Scientist: The target is YrkI, a putative sulfur carrier protein from Bacillus subtilis: MKSDKVLDAKGLACPMPIVRTKKAMNELESGQILEVHATDKGAKNDLTAWSKSGGHDLLEQTDEGDILKFWIQKG

The starting binder is a nanobody, numbered sequentially rather than by an antibody scheme: EVQLVESGGGLVQPGGSLRLSCAASGFTFSSYIMSWVRQAPGKGLEWIGRIFGGLYPEYNPSLQSLVTISRDNSKNTLYLQMNSLRAEDTATYYCARAEYDTDKLDYWGQGTTVTVSS

Where does it sit?

Colleague: On a mostly helical patch of the target that includes Ile18, Lys22, Asn45, Asp46, Ala49, Trp50 and Ser53, along with loop residues Cys14 and Pro15. All structures and binding outcomes here are computed predictions, not measurements.

Scientist: Is swapping the binder's Tyr56 to Met a gain or a loss for binding?

Colleague: A predicted loss. In CDR2, Tyr56 rests against target Cys14, whereas the methionine variant cannot be placed reliably. A flexible chain may be a poor substitute for a flat ring. The start remains the working design.

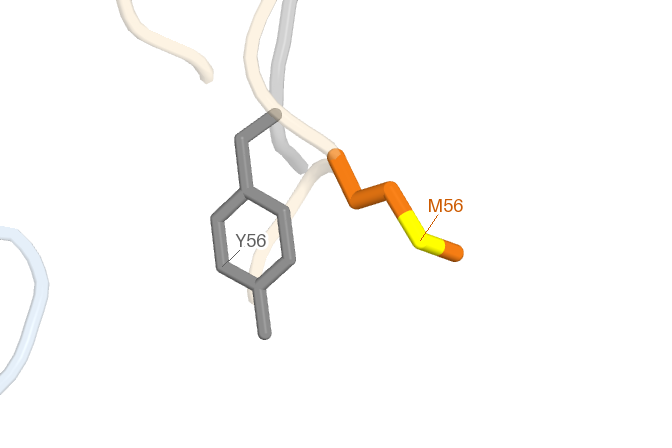
Tyr56 to Met, with the old side chain gray and the new one orange; target residues, blue in close-ups, are too distant to be drawn here. These views use one predicted model apiece and draw its polar contacts as dashes; the text counts only contacts that most of the models share.

Scientist: How would binding shift if the binder took on Asp101 to Leu?

Colleague: It is expected to weaken. This CDR3 aspartate lies against target Ser53, and with leucine the binding geometry becomes uncertain. That hydroxyl may prefer a polar neighbor.

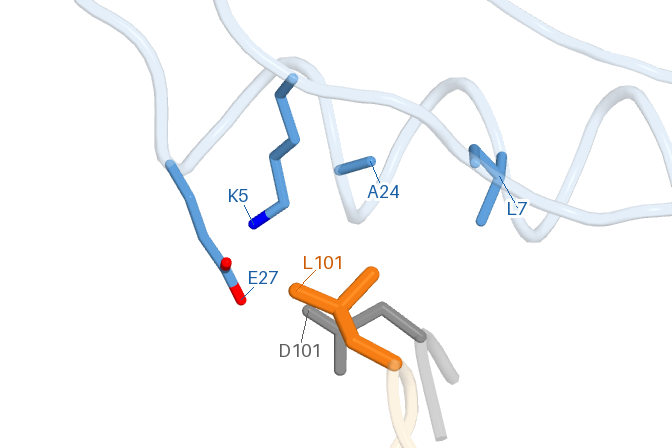
Asp101 to Leu, with the old binder overlaid on the new pose beside target Lys5, Leu7, Ala24 and Glu27.

Scientist: In which direction does the binder's Gly54 to Trp push binding?

Colleague: Downward, by prediction. The backbone of this CDR2 glycine hydrogen-bonds to target Asp46, and with tryptophan no dependable arrangement emerges. A bulky side chain probably hinders that close approach.

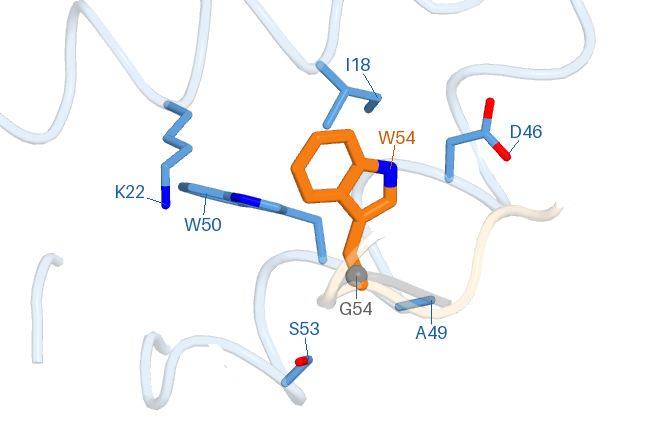
Gly54 to Trp, with the old binder overlaid on the new pose near target Ile18, Asp46 and Trp50.

Scientist: Do Phe52 to Tyr and Glu99 to Asp together make the binder stickier?

Colleague: Yes, stickier as modelled. In CDR2, Phe52 meets target Ile18, while Tyr52 also reaches Cys14 and Pro15. In CDR3, Glu99 only grazes target Ser53, but the shorter Asp99 hydrogen-bonds to it. Binder Asp101 also gains a hydrogen bond to target Trp50. Broader packing and better polar pairing could both help, so neither swap gets sole credit. Both enter the working design.

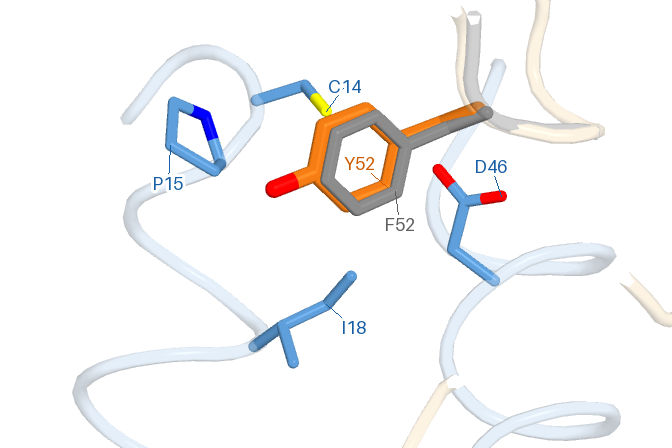
Phe52 to Tyr, with target Cys14, Pro15, Ile18 and Asp46.

Scientist: Could Asp103 to Glu give the binder a tighter hold?

Colleague: Yes, a tighter predicted hold. Asp103 in CDR3 hardly reaches target Lys22, whereas glutamate forms a salt bridge with it. The extra methylene presumably brings the charges close enough to outweigh losing the bond between binder Asp101 and target Trp50. This swap is kept.

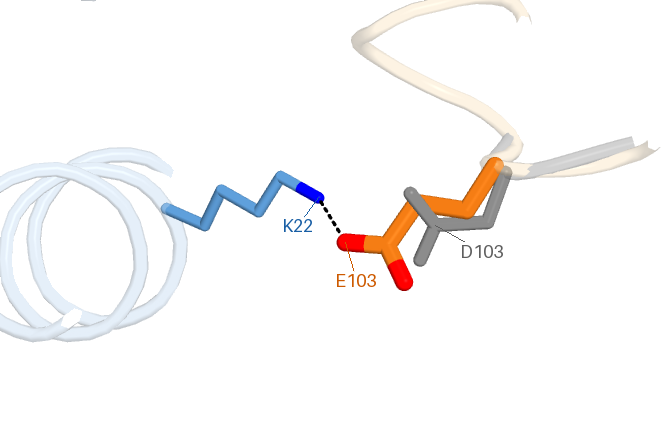
Asp103 to Glu, with target Lys22.

Scientist: Is the variant with binder Ser30 to Leu and Gly53 to His a gain or a loss?

Colleague: A large computed loss. Ser30 in CDR1 hydrogen-bonds through its backbone to target Asn45, and Gly53 in CDR2 skims target Asn45 and Asp46. The variant has no trustworthy placement. Crowding is plausible, but the swaps' effects cannot be separated.

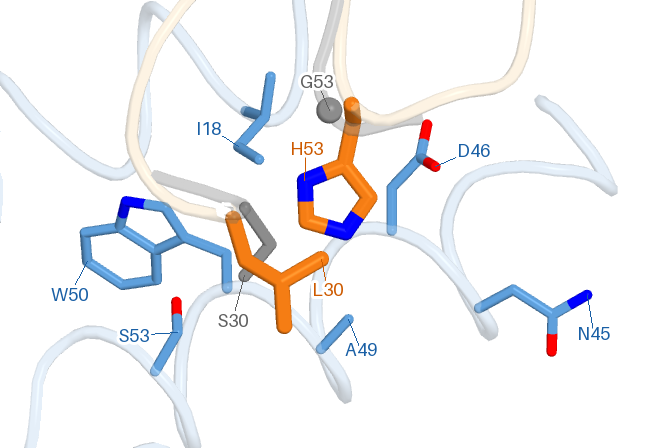
Gly53 to His and Ser30 to Leu, with the old binder overlaid on the new pose near target Asn45, Asp46 and Trp50.

Scientist: How would binding shift with Asp99 to Leu in the binder?

Colleague: It is predicted to weaken slightly, so Asp99 stays. Leucine's side chain cannot hydrogen-bond and merely brushes target Ser53. Binder Tyr100 picks up a hydrogen bond to target Asn45 and a backbone one to Ser53, which may soften the loss.

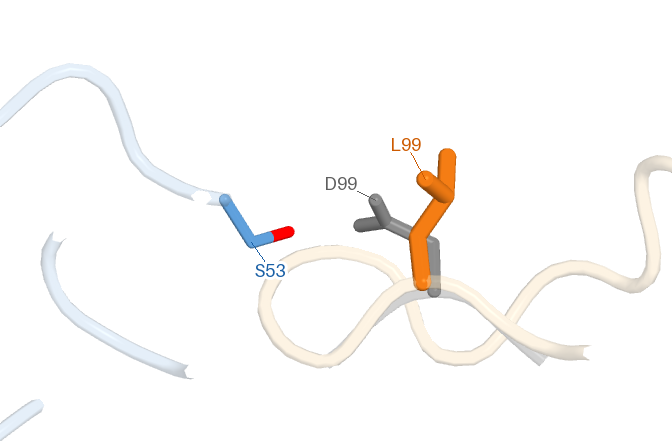
Asp99 to Leu, with target Ser53.

Scientist: Which way does the binder's Tyr100 to Val push binding?

Colleague: Sharply downward in the prediction. This CDR3 tyrosine nestles against target Ile18, Asp46, Ala49 and Trp50, and hydrogen-bonds to Asp46. With valine, the complex is poorly defined, probably because so short a side chain cannot span that surface.

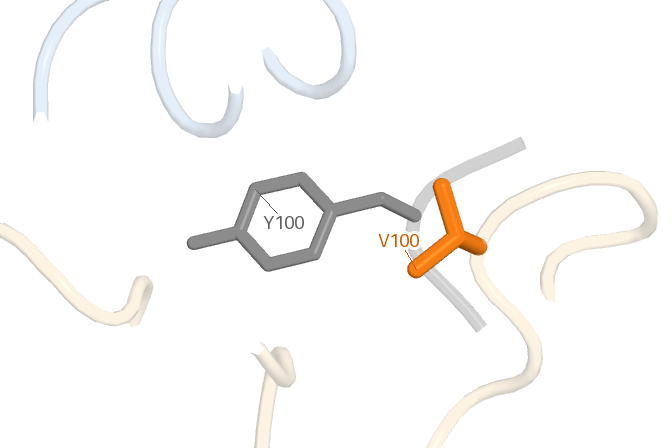
Tyr100 to Val, with the old binder overlaid on the new pose and no target residue near enough to draw.

Scientist: Does Tyr100 to Asn make the binder stickier?

Colleague: No, it is modelled as far less sticky. Tyrosine's packing and hydrogen bond again give way to an uncertain placement. Asparagine can form hydrogen bonds, which suggests that polarity alone cannot replace the ring.

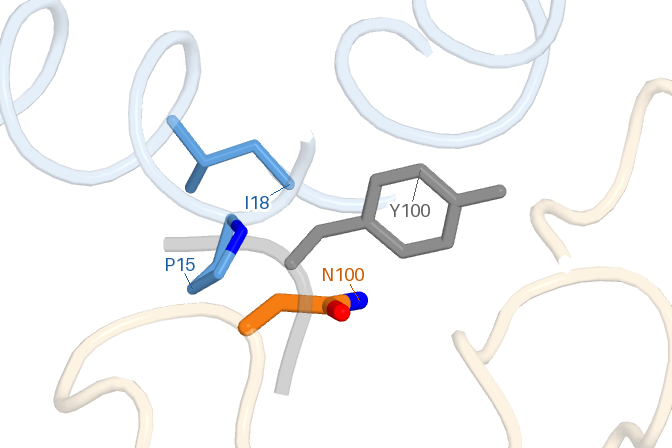
Tyr100 to Asn, with the old binder overlaid on the new pose beside target Pro15 and Ile18.

Scientist: Could the binder's Gly54 to Asn, with Glu103 to Gln, tighten its hold?

Colleague: No, the expected hold is much looser. The glycine supplies the backbone bond to target Asp46 and the glutamate the salt bridge to target Lys22, and without them no convincing fit appears. Neutral glutamine cannot pair charges, and asparagine may disturb the loop, so either or both could be responsible.

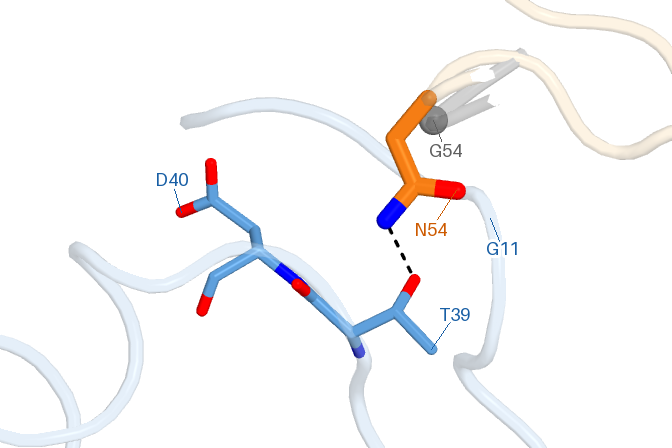
Gly54 to Asn, with the old binder overlaid on the new pose beside target Gly11, Thr39 and Asp40.

Scientist: Is binder Ala98 to Ser a gain or a loss?

Colleague: Neither; the prediction is a wash, and Ala98 stays. Neither residue at this CDR3 position keeps steady contact with the target. Binder Tyr100 gains a backbone hydrogen bond to target Ser53 while Asp99 loses its own, perhaps an even trade.

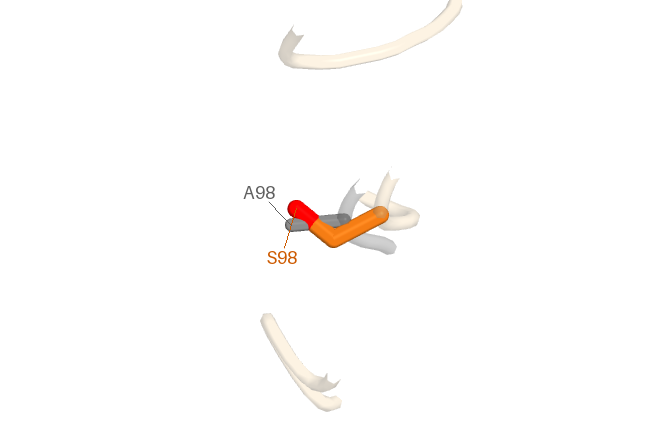
Ala98 to Ser, with no target residue near enough to draw.

Scientist: How would binding shift if the binder took on Ser30 to Asp?

Colleague: It is expected to stay about the same, so Ser30 remains. Both residues bond to target Asn45 through the backbone, which probably explains the tolerance. Binder Tyr56 loses a contact it has with target Pro15 in the working design, at no evident cost.

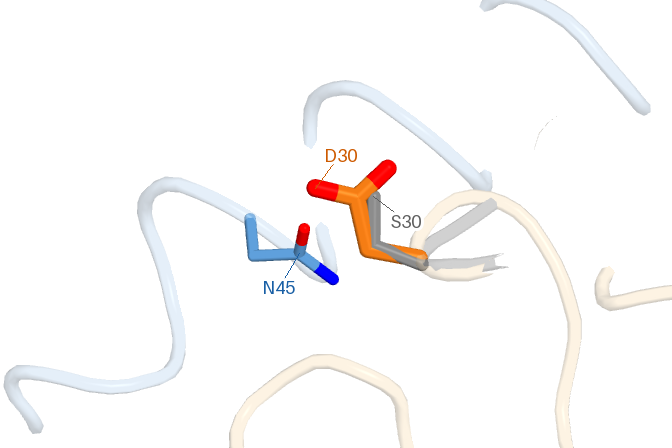
Ser30 to Asp, with target Asn45.

Scientist: In which direction does the binder's Asp99 to Asn push binding?

Colleague: Nowhere much, as computed, and Asp99 is retained. The hydrogen bond to target Ser53 fades to a light touch, while binder Asp101 regains its bond to target Trp50. Neither the charge at this position nor its hydrogen bond seems essential.

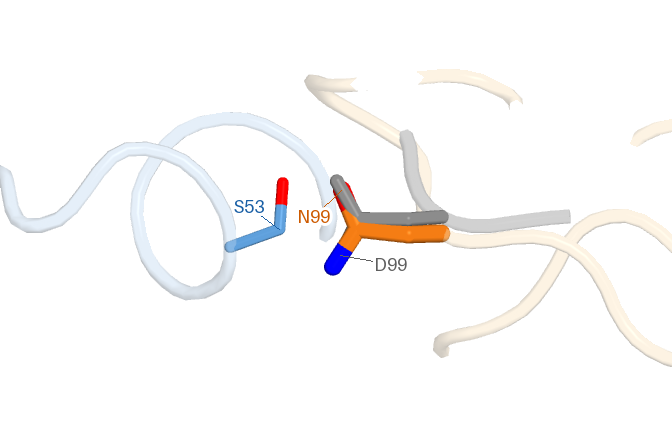
Asp99 to Asn, with target Ser53.

Scientist: Does Gly54 to Tyr in the binder make it stickier?

Colleague: No, far less sticky by prediction. Where glycine's backbone bonds to target Asp46, tyrosine leaves no reliable binding mode. As with tryptophan, the loop may lack room for a ring, or need glycine's unusual backbone freedom.

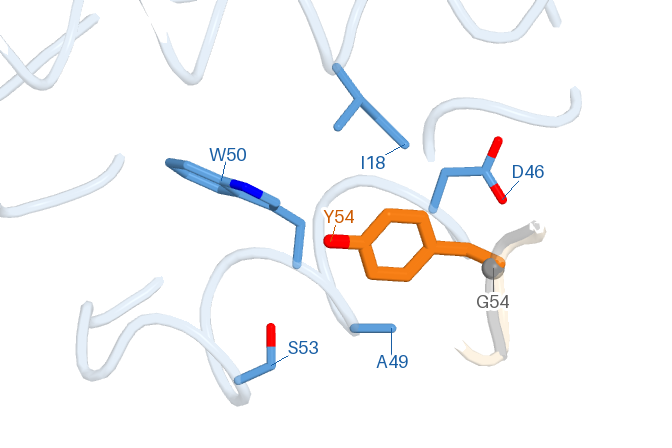
Gly54 to Tyr, with the old binder overlaid on the new pose near target Ile18, Asp46 and Trp50.

Scientist: Could the binder's Gly53 to Leu give it a tighter hold?

Colleague: No, a much looser modelled hold. Glycine makes only glancing contact with target Asn45 and Asp46, yet leucine alone leaves the binder's position in doubt. Those faint contacts don't explain so large a drop; tight space or loop shape might.

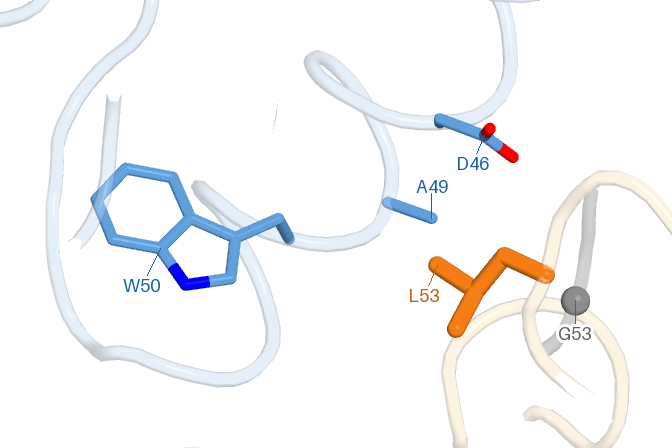
Gly53 to Leu, with the old binder overlaid on the new pose beside target Asp46, Ala49 and Trp50.

Scientist: Is binder Tyr56 to Phe a gain or a loss?

Colleague: A predicted gain, and it joins the working design. Both rings lie against target Cys14 and Pro15, so the contacts don't explain the difference. Given the methionine result, this largely nonpolar spot may favor an aromatic ring without a hydroxyl.

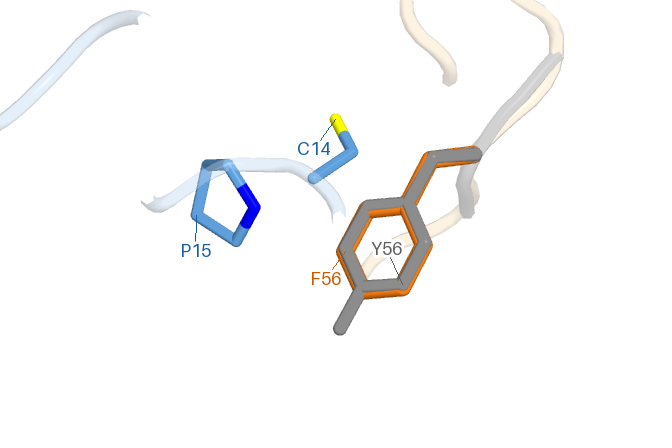
Tyr56 to Phe, with target Cys14 and Pro15.

Scientist: Which design comes out best overall?

Colleague: The one carrying Phe52 to Tyr, Tyr56 to Phe, Glu99 to Asp and Asp103 to Glu: EVQLVESGGGLVQPGGSLRLSCAASGFTFSSYIMSWVRQAPGKGLEWIGRIYGGLFPEYNPSLQSLVTISRDNSKNTLYLQMNSLRAEDTATYYCARADYDTEKLDYWGQGTTVTVSS

Its predicted binding is far better than the start's, with moderate confidence in the modelled interface.

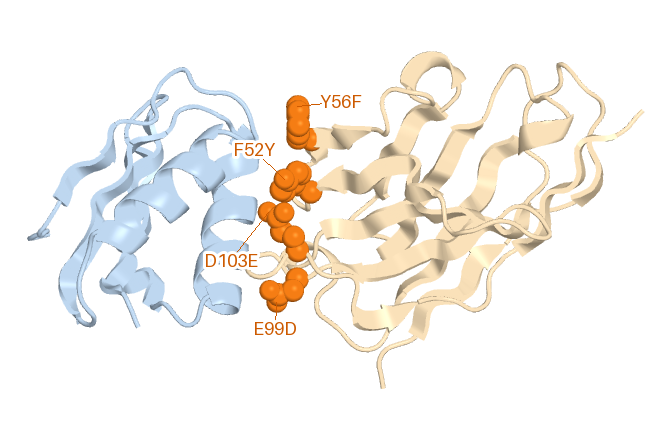
The whole final complex, with the target pale blue, the binder pale orange and the side chains that differ from the start as orange spheres.

Scientist: What does this target want from a binder?

Colleague: The predictions favor aromatic packing supported by polar contacts. Binder Tyr100 covers target Ala49 and Trp50 and hydrogen-bonds to Asp46. Binder Tyr52 and Phe56 cover target Cys14 and Pro15, with Tyr52 also reaching Ile18, though its benefit is seen only alongside Asp99. Binder position 103 does best with an acid long enough to reach target Lys22. Near target Ser53, binder position 101 prefers aspartate to leucine, while 99 accepts aspartate or asparagine about equally.

They also favor keeping the binder's Gly53 and Gly54, where the CDR2 backbone approaches the target. The swaps they warn against are those that add bulk at these glycines, remove the ring at binder position 56 or 100, or put leucine beside target Ser53.